Student: The target is the ribonuclease P protein component from Spirochaetaceae: MKENLTKNERLGKKSDLNRIFANGNTSKCYGAKILFLKSSLTYSRFAITIVRKFGNAVERNYTKRIFREFFRKQKFSIKESYDIVFVVYPGDFSYQNRLEQFNLLIKRANLVKSH

The starting nanobody, numbered sequentially along its chain, is: QVQLVESGGGLVQAGGSLRLSCAASGNISGIYLMGWYRQTPGSQRELVATITIDNGRPAGNTNYVDSVKGRFTISGDNAKNTVYLQMSSLKPEDTAVYYCNLERLSPGGDEVDHYWGQGTQVTVSS

Predicted complex (target, then binder):
């Protein structure tokens, strides 16, 4: 079964993002931060935002794409009913480094399903 | 266009207290996160505490790194666009340069603007 990230699973509305920034829990590692908040939906939603002036357009688009891929491939192992925002910081980070950042933050946020 | 000025650092004995202040100026509106990070030589900046601000007013949502929970308190003063970090029961391990940070969503919502202060040194002697 192919892991897809539907339009409903994306946090796109500014009001939703503002609510998560206003009310969300926060955890950080080197190179990235997570904000997350329990929601009333039956599924989790995801957004990636990057720090302004992060690299060039190619680097920014690549970084957003790999974080979306990380979430898409792991979404069935992540708790449902959360709004999740990653804030990604610049640095000399490989693909593997970024995957480690993603996994660490999901674990620190206690967003891995128990069973 | 946003400037952050920290104050209140210094030398204090273990078990003592300090209060850091971060005054924000410039064109600041809407919802944003303010907070404190700290850094020792040779290490990356580490998150200490954050507080959410809504149009200059503390929104009440705070977050702390585990190592400072129960000892540090972040608060805001909506009349002064100022955020405070009250540090109590200080330990030598709290010695670092403390930086104020402000983050907010860009108008498009796909980027974050962030601003840093110059840093203030906190030194905790045993």
């Amino acid at each position: 079964m192919k892991e897809n990230l539907t339009k409903n699973e994306r946090l796109g509305k500014k009001s939703d993002l503002n609510r998560i920034f206003a009310n969300g829990n926060t955890s950080k590692c080197y190179g990235a931060k997570i904000l997350f908040l329990k929601s009333s939906l039956t599924y989790s939603r995801f957004a990636i935002t990057i720090v302004r002036k992060f690299g060039n357009a190619v680097e920014r688009n690549y970084t957003k794409r790999i974080f979306r891929e990380f979430f898409r491939k792991q979404k069935f192992s992540i708790k449902e009913s959360y709004d999740i925002v990653f804030v990604v910081y610049p640095g000399d980070f490989s693909y593997q480094n970024r995957l480690e950042q993603f996994n660490l933050l999901i674990k620190r946020a206690n967003l891995v399903k128990s069973h | 266009q946003v400037q952050l000025v920290e104050s209140g650092g210094g030398l204090v004995q273990a078990g003592g207290s300090l209060r850091l202040s971060c005054a924000a100026s410039g064109n600041i509106s809407g919802i944003y996160l303010m907070g404190w990070y700290r850094q020792t030589p040779g290490s990356q900046r580490e998150l200490v505490a954050t507080i959410t601000i809504d149009n200059g007013r503390p929104a009440g949502n705070t977050n702390y790194v585990d190592s400072v929970k129960g000892r540090f308190t972040i608060s805001g003063d909506n009349a002064k666009n100022t955020v405070y970090l009250q540090m109590s029961s200080l330990k030598p391990e709290d010695t670092a340069v403390y930086y104020c940070n402000l983050e907010r969503l860009s108008p498009g919502g796909d980027e974050v603007d962030h601003y840093w202060g110059q840093g203030t040194q906190v030194t905790v002697s045993s």

Tutor: All the structures and binding effects we discuss are computed predictions, not laboratory measurements.

Student: The first design combines T50N in CDR2 with D110G and E111D in CDR3. What do the old residues touch?

Tutor: Binder T50 only grazes target T26. D110 hydrogen-bonds with the target's T49 and I50 and forms a salt bridge with K64, while E111 lies against target R52 and pairs with R60. Predicted affinity falls, and no reliable binding pose emerges. Disturbing both acidic residues may be the cause, but the edits cannot be judged separately. The start remains the reference, the best design so far.

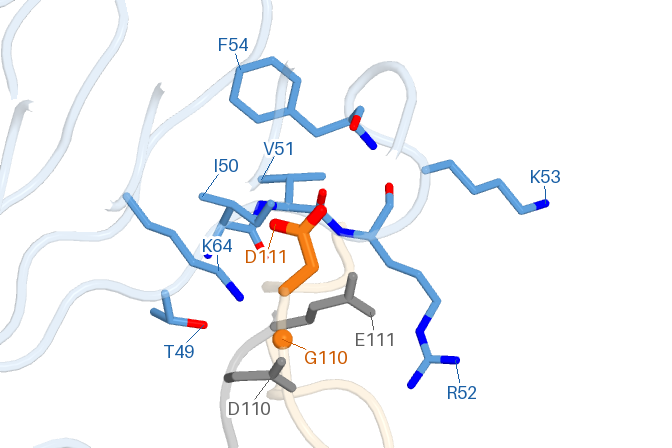
D110G and E111D, laid onto the earlier pose near target T49, I50, R52 and K64, with old side chains gray, new ones orange and target residues blue. Each close-up shows one of several predicted models, with close polar atoms joined by dashes; only those that persist from model to model count as bonds in the text.

Student: What about D113E alone?

Tutor: D113, in CDR3, rests against target R52 in a salt bridge. With glutamate, predicted affinity falls and the pose becomes uncertain. The charge is the same, so the extra methylene probably misplaces the carboxylate. Aspartate stays.

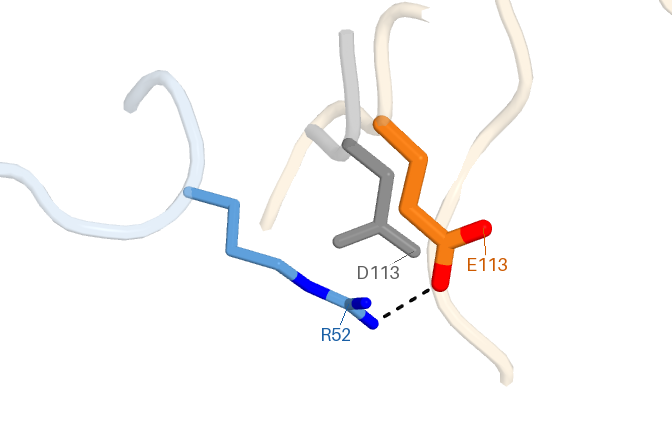
D113E beside target R52.

Student: And its neighbor, H114E?

Tutor: The histidine contacts V51 and Y89 on the target's strands. Predicted affinity rises, making this the new reference. Glutamate keeps the Y89 contact and gives up V51. An added negative charge may suit a target so rich in lysine and arginine, though no new salt bridge appears.

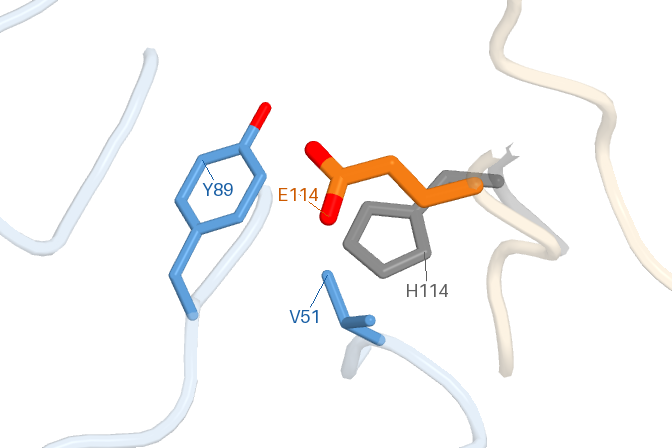
H114E with target V51 and Y89.

Student: What happens with the charge reversal D110R?

Tutor: In the reference, D110 has a backbone hydrogen bond with target I50 and a salt bridge with K64. Predicted affinity holds steady. Arginine merely brushes the target's T49, I50 and K64, and binder L105 and S106 lose contact with target K14. That salt bridge seems dispensable, but the reference is unchanged.

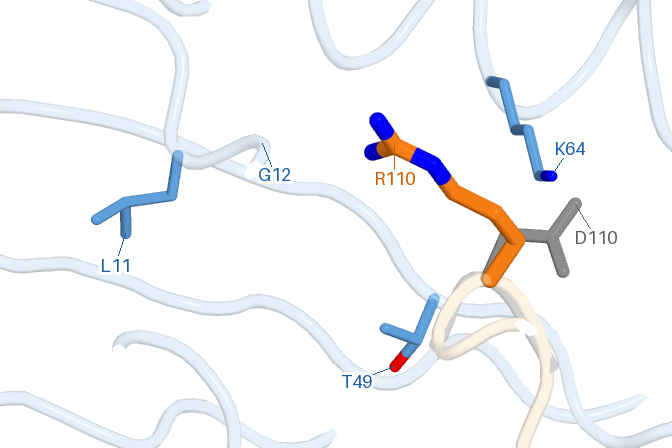
D110R near target G12, T49 and K64.

Student: How do P107Q, D110Y and V112I fare together?

Tutor: All are in CDR3. The backbone of P107 bonds to target K14, D110 engages I50 and K64, and V112 touches target V87 while pairing its backbone with I50 and R52. Predicted affinity is about the same, so none is kept. Q107 retains the backbone bond, and Y110 makes only light contact. I112 preserves the backbone pairing and nestles against target F21, T49, I50 and V51, which suggests room for a slightly larger hydrophobic side chain.

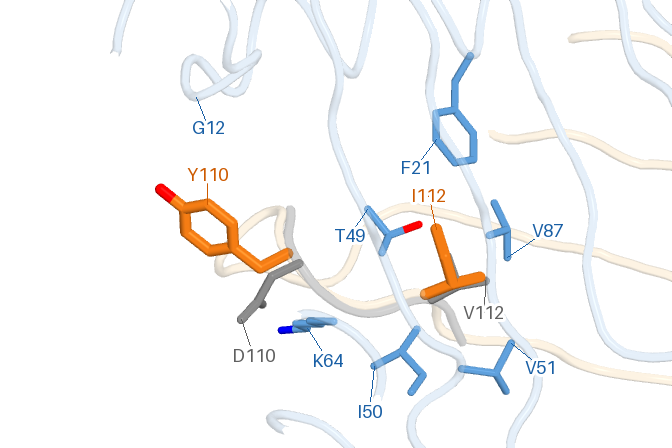
V112I and D110Y among target F21, T49, I50, V51, K64 and V87.

Student: Next come I31Q, T52V and G108L.

Tutor: I31, in CDR1, sits on N18, F21 and A22 of a target helix. Binder T52, in CDR2, touches A22 and hydrogen-bonds to the backbone of F21 and A22. G108, in CDR3, has no consistent partner. Here predicted affinity falls. Q31 skims target N18 and A22, V52 touches A22 without the hydrogen bonds, and L108 hardly reaches K14. Binder N61 also loses its bond to target G24. Less hydrophobic cover for F21 may matter, though this design isolates no edit, and all are dropped.

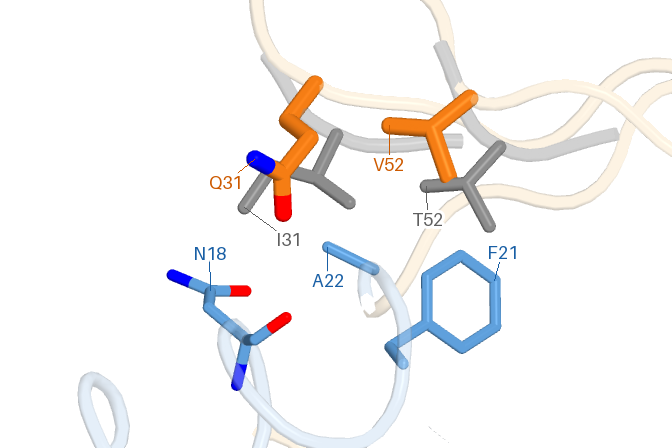
I31Q and T52V against target N18, F21 and A22.

Student: What does D110S do?

Tutor: It replaces the aspartate that engages target I50 and K64, and predicted affinity is essentially unchanged. Serine only skirts target residues 48 to 50 and K64. Since arginine is tolerated too, this position appears undemanding about size and charge. The reference keeps D110.

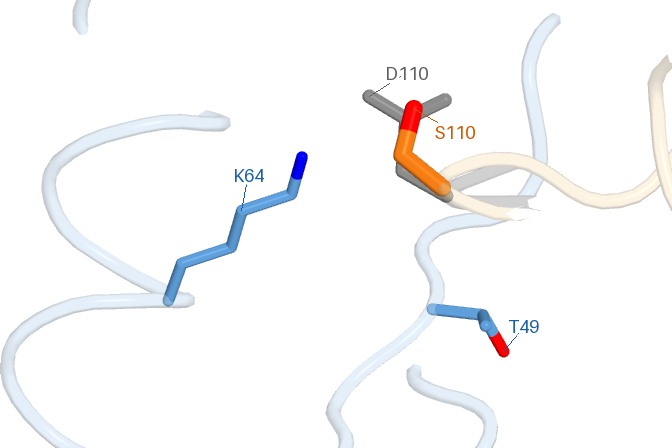
D110S near target T49 and K64.

Student: And V112E?

Tutor: The valine touches target V87, with its backbone bonded to I50 and R52. Predicted affinity falls sharply, and the model finds no convincing pose. The surroundings, including target F21 and V87, are largely nonpolar, so burying a carboxylate there is probably costly, however basic the target is overall. Valine stays.

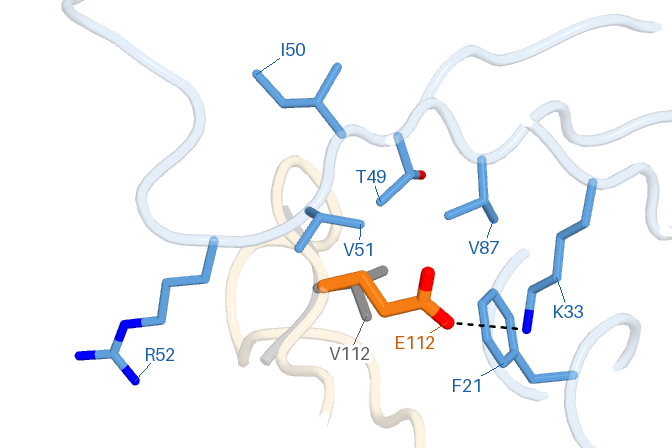
V112E amid target F21, T49, I50, V51, R52 and V87.

Student: How about P107K?

Tutor: The proline hydrogen-bonds to target K14 through its backbone. There is no real change in predicted affinity. Lysine makes the same bond, as glutamine does, so the side chain probably matters little. The edit is not adopted.

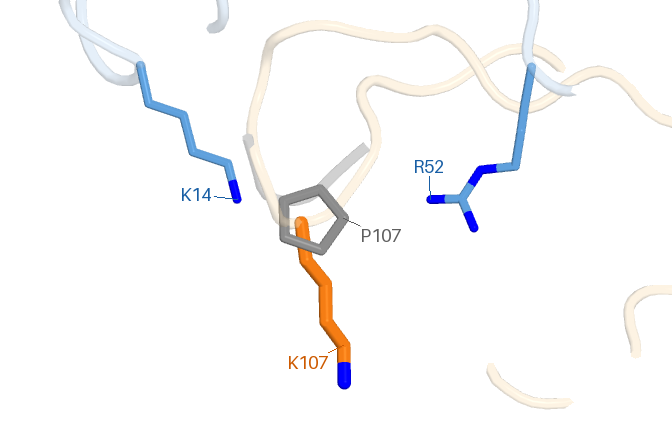
P107K with target K14 and R52.

Student: What if T52V is made alone?

Tutor: Binder T52 again starts with hydrogen bonds to the backbone of target F21 and A22. Predicted affinity stays level, and so the reference stands. Valine still touches A22, while binder N61 trades its contacts with target N23 and G24 for a bond to A22, perhaps compensating. The earlier triple's decline therefore more likely involves I31Q, G108L or the combination.

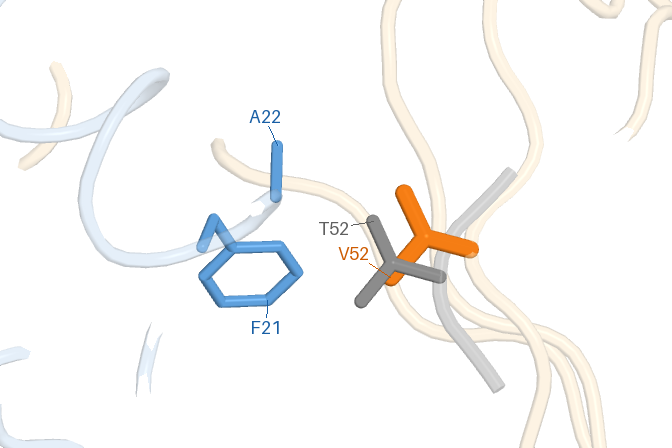
T52V beside target F21 and A22.

Student: Now take L105K, P107L and G108F, all in CDR3.

Tutor: L105 lies along the target helix, against K14, L17, N18 and F21. P107 bonds to K14, and G108 has no stable contact. Predicted affinity falls a long way, leaving no trustworthy pose, and the design is discarded. I suspect L105K, which puts a positive charge on a hydrophobic patch beside a target lysine. Still, the bulky additions at 107 and 108 could also distort the loop.

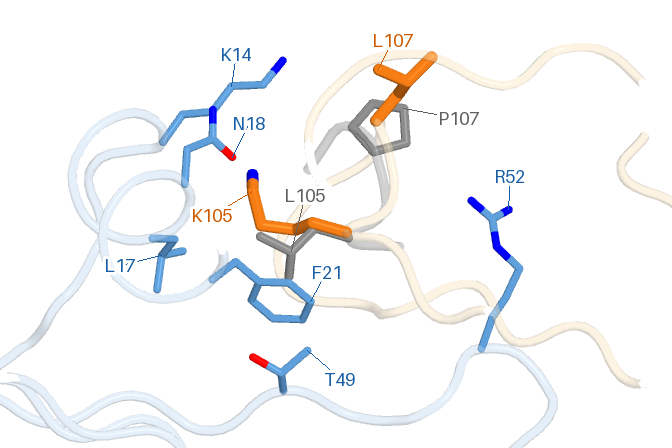
L105K and P107L near target K14, L17, N18 and F21.

Student: What about L33R in CDR1?

Tutor: The leucine leans on target F21. With arginine, predicted affinity neither rises nor falls appreciably. R33 still touches F21 and bonds to its backbone, while binder T52 loses its own bond there. Binder E114 gains a bond to target Y89 as E103 loses some contact with it. These exchanges may cancel, and leucine is retained.

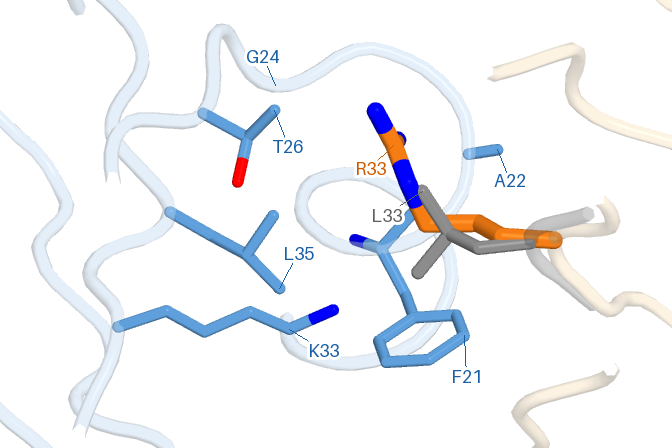
L33R near target F21, T26, K33 and L35.

Student: And G109K?

Tutor: This CDR3 glycine has only faint contact with target K14, L17 and T49. Predicted affinity remains about level. Lysine bonds to the backbone of target G12, and binder D110 gains a salt bridge with target R68, but P107 loses its bond to K14. There seems to be space for a side chain, although this one brings no net benefit and is left out.

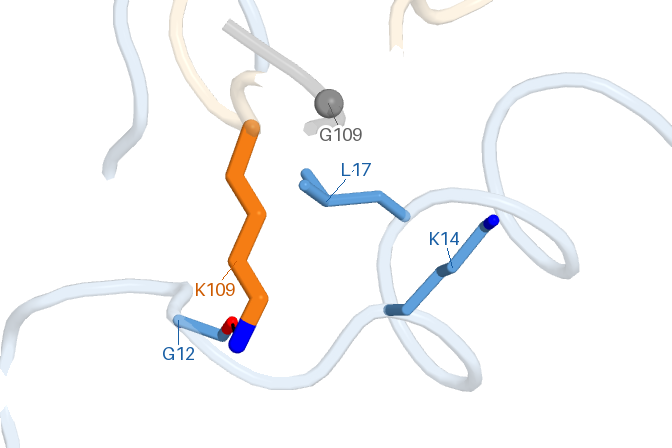
G109K with target G12, K14 and L17.

Student: What does T52S give?

Tutor: Binder T52 touches target A22 and bonds to the backbone of F21 and A22. Predicted affinity rises, and this becomes the reference. Serine keeps the contact and bond with A22 but lacks the bond to F21, so the contacts do not explain the gain. Perhaps an unbranched side chain fits more easily than threonine or valine.

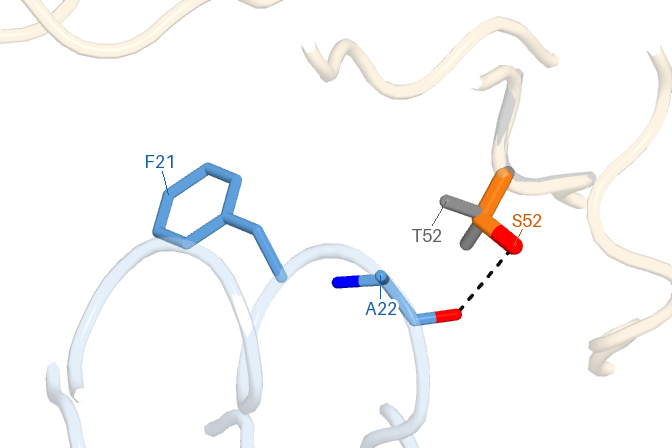
T52S beside target F21 and A22.

Student: And I53L, next along CDR2?

Tutor: The isoleucine makes no lasting contact with the target. Predicted affinity is unmoved. Leucine makes none either, as might be expected of a conservative swap away from the interface, and the reference stays put.

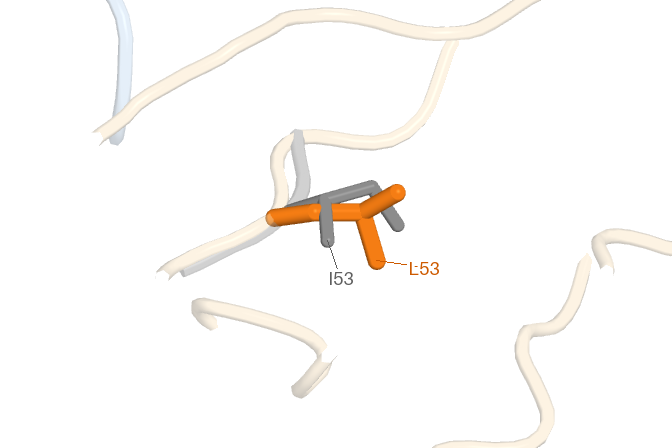
I53L, with no target residue close enough to be drawn.

Student: What happens with L33F?

Tutor: Binder L33 rests on target F21. With phenylalanine, predicted affinity falls. The ring reaches target T26 and L35 as well as F21, and framework Y37 gains a bond to target K28, but binder N63 loses contact with target G24 and N25. A rigid ring may shift the binder where flexible arginine can adapt. More contacts need not mean a better fit, and L33 stays.

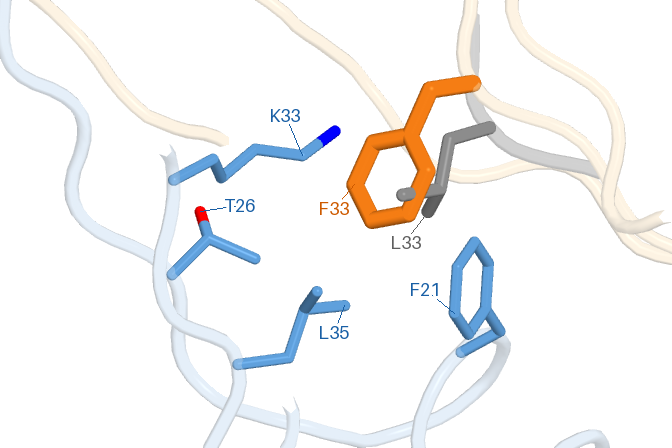
L33F among target F21, T26, K33 and L35.

Student: How does the combination of M34V, I53L and G109L do?

Tutor: Neither M34 in CDR1 nor I53 consistently touches the target, and G109 just grazes target K14, L17 and T49. Predicted affinity rises, so all three are carried forward. V34 and L53 remain off the interface, while L109 settles against target K14 and L17. Binder D110 gains contact with K64, though N63 loses its hold on target residues 24 to 26. The added hydrophobic contact at 109 is a plausible reason, especially as I53L alone is neutral, but an indirect effect of M34V cannot be excluded.

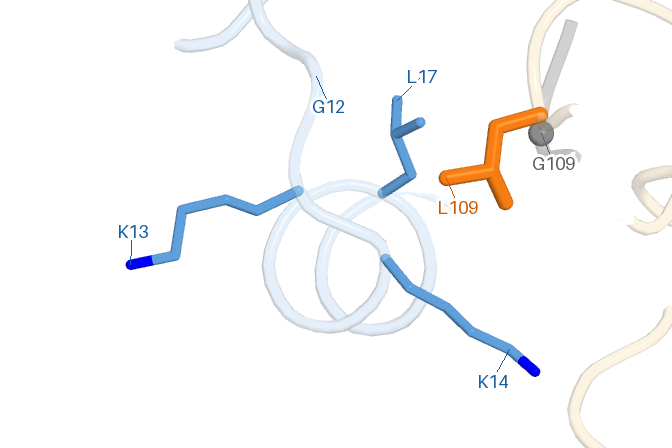
G109L with target G12, K13, K14 and L17.

Student: Which design is best overall?

Tutor: That one, carrying M34V, T52S, I53L, G109L and H114E. Its predicted affinity is far above the start's, although the modelled interface is only moderately confident.

Its sequence is: QVQLVESGGGLVQAGGSLRLSCAASGNISGIYLVGWYRQTPGSQRELVATISLDNGRPAGNTNYVDSVKGRFTISGDNAKNTVYLQMSSLKPEDTAVYYCNLERLSPGLDEVDEYWGQGTQVTVSS

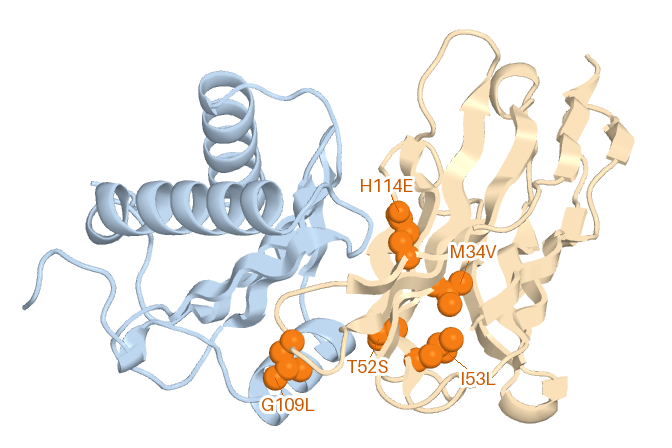
The whole final complex, with the target pale blue, the binder pale orange and side chains that differ from the start as orange spheres.

Student: So what does this target want from a binder?

Tutor: The predictions favor hydrophobic cover for the target helix around L17 and F21, supplied by binder I31, L33, L105 and L109, with a small serine at binder position 52 beside target A22. They also favor a CDR3 whose backbone pairs with target I50 and R52, with valine or perhaps isoleucine at 112.

Around that core, acidic binder residues meet the basic surface: E103 with target K33, E111 with R60 and the short D113 with R52. Glutamate is also preferred to histidine at 114, beside target Y89. Binder positions 107 and 110 appear permissive.

The predictions argue against an acid at 112, a longer acid at 113 and a phenylalanine ring at 33. Polar or charged replacements at 31 and 105 also look risky, though that evidence comes only from combined edits.